User: A glutamine on a strand of the target, an HTH LytTR-type domain-containing protein from Bacteroidota, sits amid the nanobody's CDR2 contacts. These are the sequences.

Target: MDNFLNIQKPNIENGLISVRLNGRINFIKTSDLILLNSDLNYTEMHLVGGKKIVSSRTLLLFEGALKPDQNFIRANRSQLINVNHIQNLIFSQKSKRILLSNGEIIAVSRRKFPMVENHLKSTRL

Starting nanobody: QVKLQESGGGLVQPGESLTLSCAVSVRISDFDLVGWYRQAPGKQREMVASIGGLGRAFYLDSVKGRFTVSRDNTKNTVKLQMNSLKPEDTAIYYCNAERFTDDGGYDYWGQGTQVTVSS

Predicted structure:
Amino acid sequence: MDNFLNIQKPNIENGLISVRLNGRINFIKTSDLILLNSDLNYTEMHLVGGKKIVSSRTLLLFEGALKPDQNFIRANRSQLINVNHIQNLIFSQKSKRILLSNGEIIAVSRRKFPMVENHLKSTRL
Amino acid sequence: QVKLQESGGGLVQPGESLTLSCAVSVRISDFDLVGWYRQAPGKQREMVASIGGLGRAFYLDSVKGRFTVSRDNTKNTVKLQMNSLKPEDTAIYYCNAERFTDDGGYDYWGQGTQVTVSS
Repeated sequence: MDNFLNIQKPNIENGLISVRLNGRINFIKTSDLILLNSDLNYTEMHLVGGKKIVSSRTLLLFEGALKPDQNFIRANRSQLINVNHIQNLIFSQKSKRILLSNGEIIAVSRRKFPMVENHLKSTRL
Repeated sequence: QVKLQESGGGLVQPGESLTLSCAVSVRISDFDLVGWYRQAPGKQREMVASIGGLGRAFYLDSVKGRFTVSRDNTKNTVKLQMNSLKPEDTAIYYCNAERFTDDGGYDYWGQGTQVTVSS
């Protein structure tokens, strides 16, 4: 029974996140994860090379599993981003957004934007 | 009004190097993303290298370790150093610059410069 608890949750080890997809355990490099999108109860993972993987697990479960990596920040209600894939911070009259390495532009909540900025400052030094 | 002009293309032997340069008619710091794309005959245009305002570069997997993109905000140029060139690198190389606004954005393209790696 406890074996199924480990199977039900994404788990991170050695720079890999294990995810059950269609009854199989798949291993994904966390460095290849650019963005995770919530789509209702599913999580859409956007990877390098234009690859997308859909998991039946919620974004909240992925956020918890990726916390030890320390490079993932919840940018808004529906999106978890890898800060190592941020190409630029976009400041416009109406919004603060993030440009990711795959060309996607993500809105960052007002509460979370200082956290993104501070992370980028500490890694650039 | 914004012009991008590539230079540095040519014919080279496998294993040789080329440096592509892109002159930008306005301040390069006005763009969120600059970089290089390529298109070989019969193939779709693909991103080769990009570099944003944070100075982070991202590369097509097949060119990692061989190509280096850089930007010079003082000279308003974007460069692509291409080392260890292979026949599969043969393509027209395009400079690209992108700026995002609240209403979408703009991107600009150069006319392209041919790189040919003979076998």

Expert: That is Gln87, numbering sequentially along each chain rather than by an antibody scheme. All structures and binding effects here are computed, not measured. Each round is compared with the parent, the best design so far.

User: The binder's Leu54 packs against the target's Ile86, Gln87, Asn88 and Leu120, and its Arg56 hydrogen-bonds to the Val83 and Ile86 backbone. Should we expect L54G+R56K to improve binding?

Expert: No, expect a large decline, with no reliable placement on the target. Glycine removes the packing side chain and lysine lacks arginine's forked hydrogen-bonding head; either could be responsible.

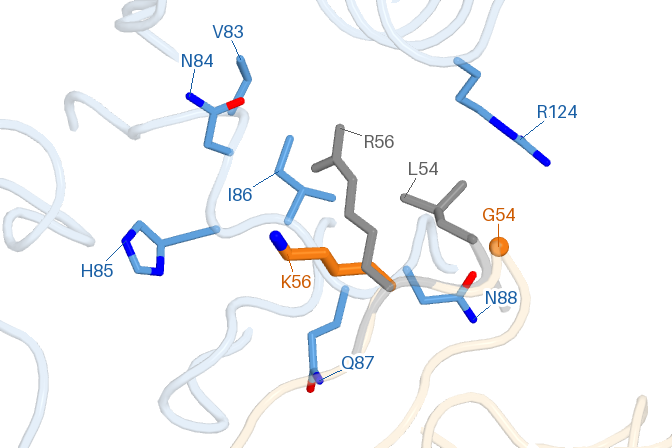
L54G+R56K overlaid on the parent's pose near Val83, Ile86 and Gln87, with old side chains gray, new ones orange and target residues blue. In every panel, a dashed line is a polar contact in that particular model; the text goes by what most predictions agree on, which may be fewer bonds.

User: The binder's Phe58 rests on the target's His85, Gln87 and Ser101. Is F58G likely to make it stickier?

Expert: No, likely less sticky. The pose becomes uncertain, perhaps because glycine offers nothing to replace the ring's contacts.

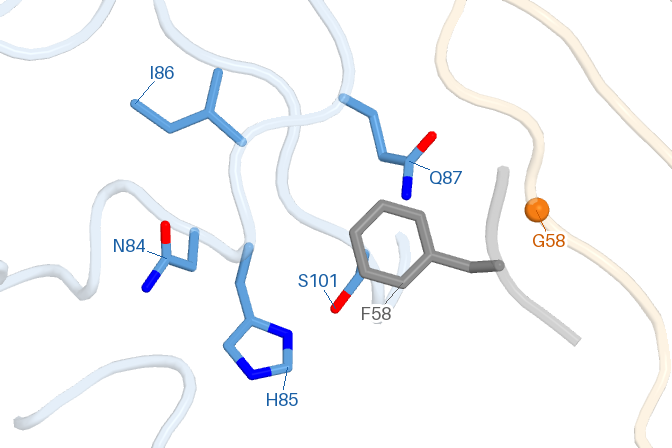
F58G beside the target's His85, Gln87 and Ser101.

User: Does F58H, with another ring against those residues, bind more tightly than the parent?

Expert: No, predicted binding is weaker, and the pose is again unsettled. A smaller, more polar ring is apparently not enough.

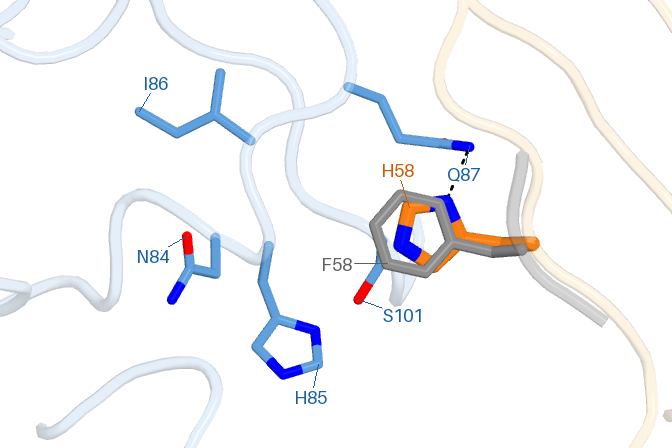
F58H beside the target's His85, Gln87 and Ser101.

User: The binder's Asp32 hydrogen-bonds to the target's Asn88, while its Phe100 lies against Ile90, Leu99 and Ile105. Briefly: D32Q+F100M and binding?

Expert: It is predicted to impair it severely, leaving no dependable pose. Glutamine is longer and uncharged, and methionine trades a flat ring for a flexible chain, but their effects cannot be separated.

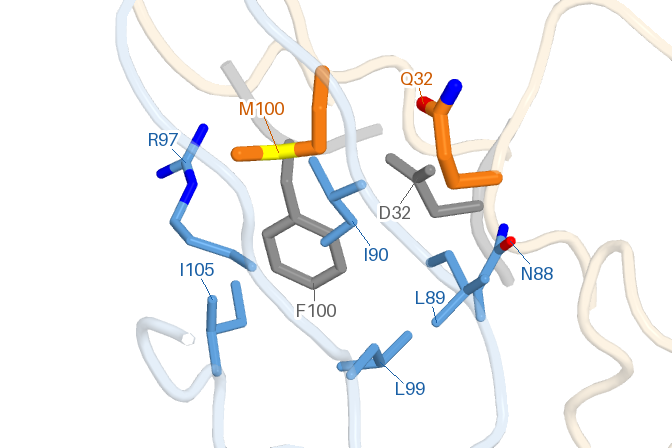
D32Q+F100M near the target's Asn88, Ile90, Leu99 and Ile105.

User: The binder's Gly52 only grazes the target's Gln87. Tell me plainly whether G52A helps or harms.

Expert: It harms predicted binding greatly, and no clear pose emerges. So light a contact hardly explains this; a methyl may crowd Gln87, or CDR2 may need glycine's backbone freedom.

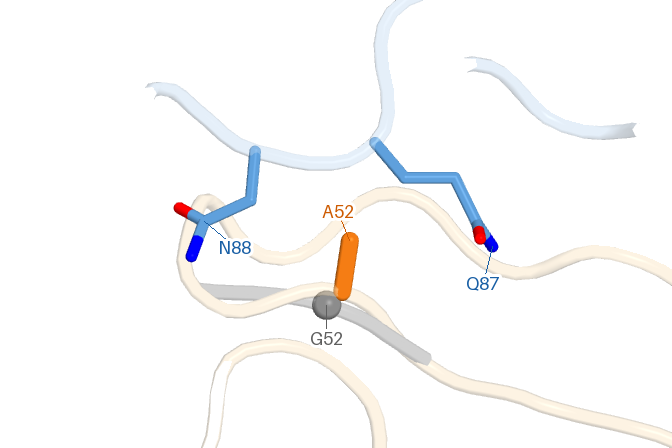
G52A overlaid on the parent's pose near the target's Gln87 and Asn88.

User: If we introduced F100L alone, where the ring covers Ile90, Leu99 and Ile105, should we expect improvement?

Expert: No, expect a decline, with the placement in doubt. Leucine is still hydrophobic, so this patch probably favors phenylalanine's size or flatness too.

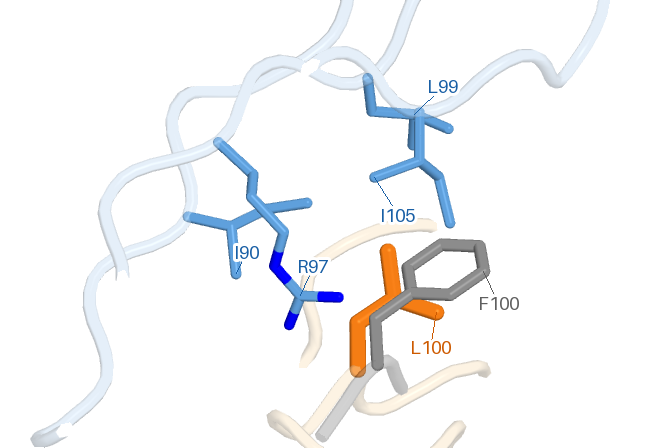
F100L beside the target's Ile90, Leu99 and Ile105.

User: Is F58S, replacing the ring on His85, Gln87 and Ser101, likely to be stickier?

Expert: No, likely about unchanged, so the parent stays. Ser58 hydrogen-bonds to the target's Ser101 backbone, and the binder's Arg56 backbone gains a bond to Gln87. These may offset the lost packing in a way glycine and histidine do not.

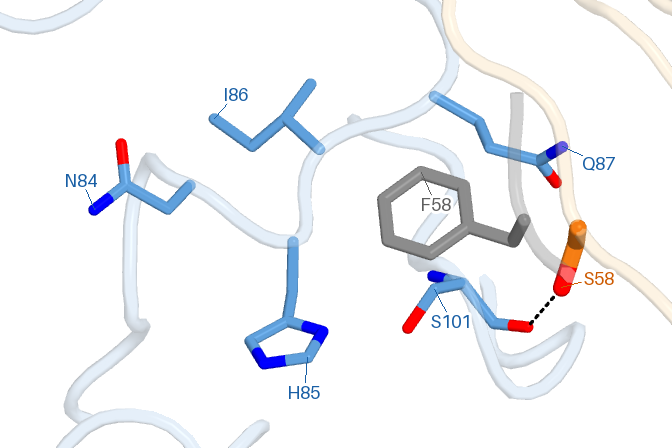
F58S beside the target's His85, Gln87 and Ser101.

User: Leu54 nestles among Ile86, Gln87, Asn88 and Leu120. Does L54S bind more tightly?

Expert: No, modelled binding is far weaker, without a trustworthy pose. Small, polar serine presumably cannot cover the hydrophobic Ile86 and Leu120.

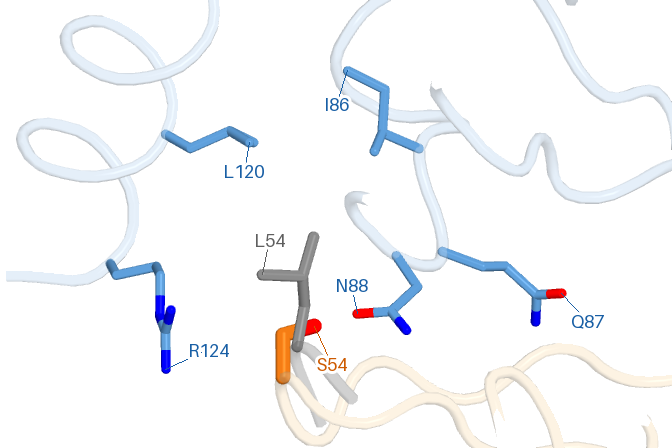
L54S overlaid on the parent's pose near the target's Ile86, Gln87 and Leu120.

User: What about D32S+F100V, at the Asn88 hydrogen bond and the Ile90, Leu99 and Ile105 patch?

Expert: It is predicted to impair binding sharply, and the nanobody finds no settled position. Both side chains shrink and may fall short of their partners.

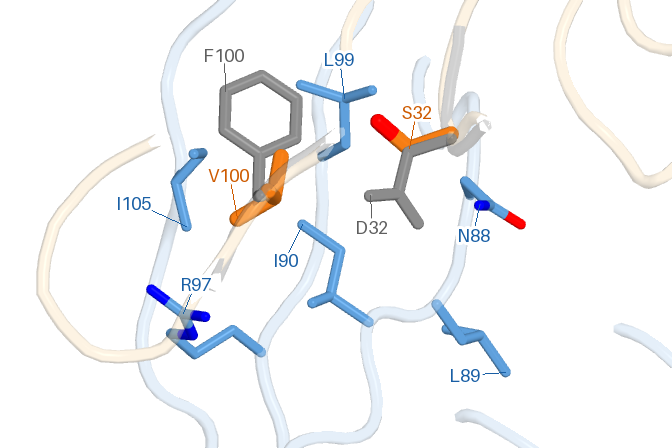
D32S+F100V overlaid on the parent's pose near the target's Asn88, Ile90 and Leu99.

User: Does D32N+F100Y help or harm at those same contacts?

Expert: It harms predicted binding badly, again leaving the pose unresolved. Shapes are nearly preserved, so the lost charge or a hydroxyl near hydrophobic residues could be the cause. Neither is isolated.

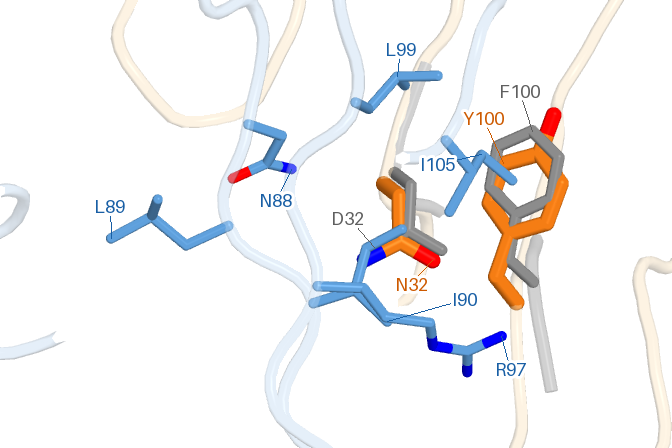
D32N+F100Y near the target's Asn88, Ile90, Leu99 and Ile105.

User: The binder's Asp102 hydrogen-bonds to the target's Ser92, Ser95 and the Gln93 and Lys94 backbone, and packs against Lys94. Should we expect improvement from F100I+D102W, which also replaces the ring on Ile90, Leu99 and Ile105?

Expert: No, expect a steep decline and no credible pose. Tryptophan cannot accept hydrogen bonds as a carboxylate does, and isoleucine covers less than phenylalanine; both may contribute.

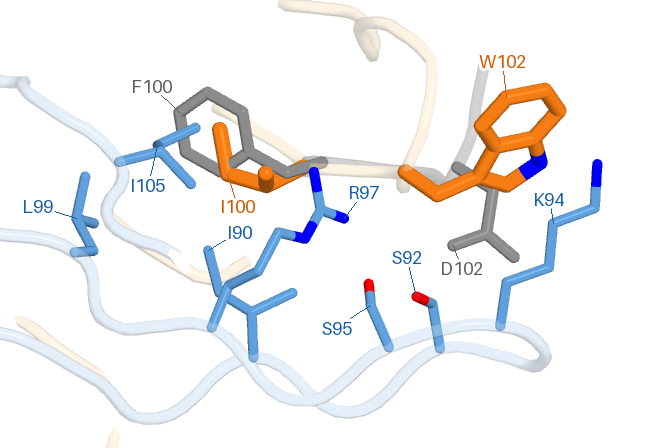
F100I+D102W overlaid on the parent's pose near the target's Ile90, Ser92, Lys94 and Leu99.

User: The binder's Asp107, in CDR3, has no lasting contact with the target. Is D107S likely to be stickier?

Expert: Yes, likely stickier, and it becomes the parent. Ser107 makes no lasting contact either, so contacts do not explain the gain. Removing the charge might alter how CDR3 sits.

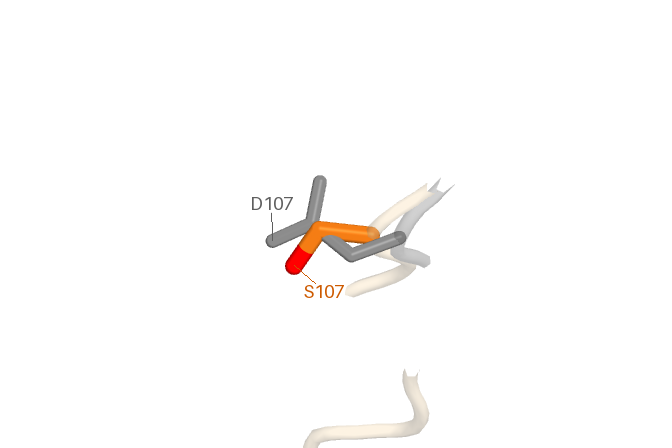
D107S, with no target residue close enough to draw.

User: In this parent, Leu33 leans on the target's Gln87 and Leu99, while Glu98 touches nothing consistently. Does L33V+E98R bind more tightly?

Expert: Yes, it is predicted to, and both substitutions join D107S in the parent. Val33 keeps only the Leu99 contact, Arg98 brushes the target's Gly103, and Asp102 loses its bond to the Gln93 backbone. These shifts offer no clear explanation, and neither substitution can be credited alone.

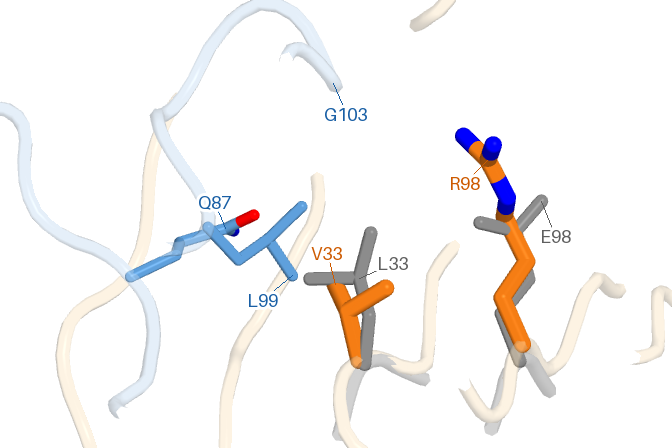
L33V+E98R near the target's Gln87, Leu99 and Gly103.

User: Arg56 still bonds to the Val83 and Ile86 backbone. Briefly: R56W?

Expert: It impairs predicted binding heavily. Trp56 lies against the target's Arg124 instead, and the binder's Leu54 loses Leu120. The new packing seemingly cannot replace arginine's hydrogen bonds.

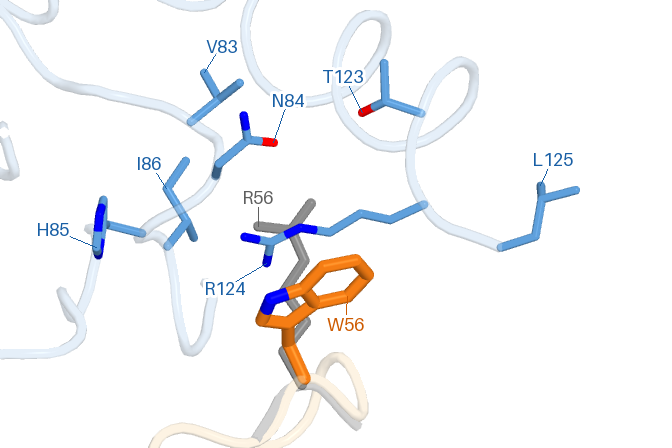
R56W near the target's Val83, Ile86 and Arg124.

User: Leu54 packs against Ile86, Gln87, Asn88 and Leu120, with a backbone-to-backbone bond to Gln87. Does L54T help or harm?

Expert: It harms predicted binding. Thr54 keeps that bond and the packing except on Asn88, and adds bonds to the Ile86 and Gln87 backbone. The binder's Gly53 gains bonds to Gln87 and Asn88, and Asp32 packs against Asn88, but Arg56 loses its hold on Val83 and Ile86. Threonine's branch may preserve packing that serine cannot, while the rearrangement appears to cost more than it adds.

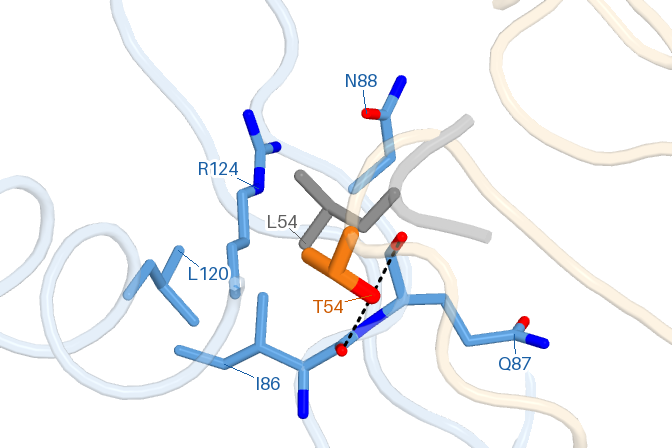
L54T beside the target's Ile86, Gln87, Asn88 and Leu120.

User: Phe58 now spans the target's Asn84 through Gln87, plus Ser101. Should we expect improvement from L54E+F58W, which also replaces the leucine against Ile86 and Leu120?

Expert: No, expect a large decline, with no convincing pose. A charge among hydrophobic neighbors is a plausible cause, though the larger ring may also crowd the site.

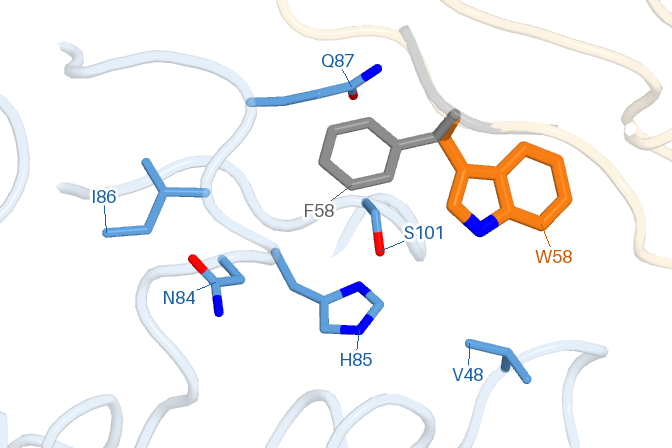
F58W overlaid on the parent's pose near the target's His85, Gln87 and Ser101.

User: Is R56A, at the Val83 and Ile86 backbone contact, likely to be stickier?

Expert: No, likely far less sticky. Ala56 only skims the target's Ile86, Gln87 and Arg124, and Leu54 lifts off Ile86, Gln87 and Leu120. New bonds from Gly53 to Asn88 and Asp102 to Gln93 do not compensate. Together with the tryptophan result, this suggests arginine both anchors CDR2 and helps seat Leu54.

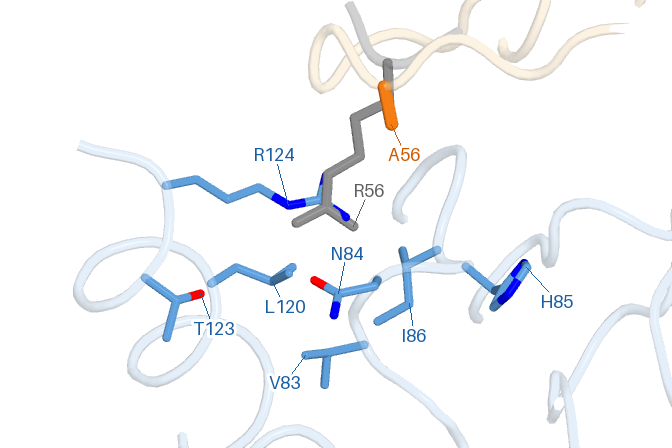
R56A near the target's Val83, Ile86 and Arg124.

User: Which design is best overall?

Expert: The one carrying L33V+E98R+D107S. It is predicted to bind far better than the start, with a moderately confident interface.

Final nanobody: QVKLQESGGGLVQPGESLTLSCAVSVRISDFDVVGWYRQAPGKQREMVASIGGLGRAFYLDSVKGRFTVSRDNTKNTVKLQMNSLKPEDTAIYYCNARRFTDDGGYSYWGQGTQVTVSS

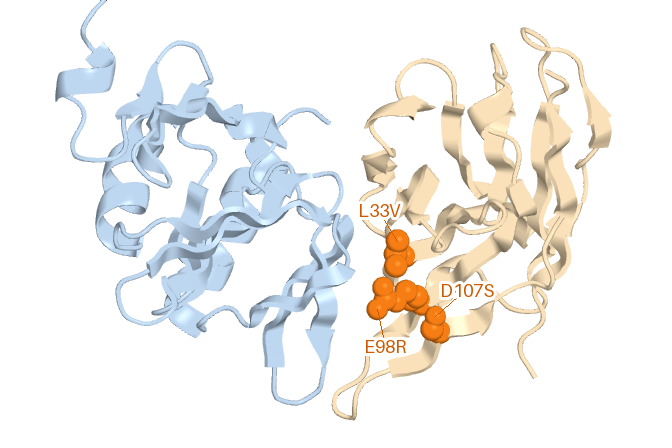
The final complex, target pale blue and binder pale orange, with side chains that differ from the start as orange spheres.

User: What does this target want from a binder?

Expert: The predictions favor a CDR2 fitted around the target's Gln87: glycine at 52, leucine at 54 against Ile86 and Leu120, and arginine at 56 bonding to the Val83 and Ile86 backbone. Position 58 accepts phenylalanine for packing or serine for hydrogen bonding. In CDR3, they favor phenylalanine at 100 over the target's Ile90, Leu99 and Ile105.

The binder's Asp32 bonds to Asn88 and Asp102 to Ser92, though both are varied only alongside position 100. Ser50 and Thr101, which bond to Gln87 and Arg97, remain untested. The predicted gains come from the edges, through Ser107 and the pairing of Val33 with Arg98.

The predictions argue against adding a side chain at 52, small or polar residues at 54, replacing Arg56, glycine or histidine at 58, and leucine in place of the ring at 100.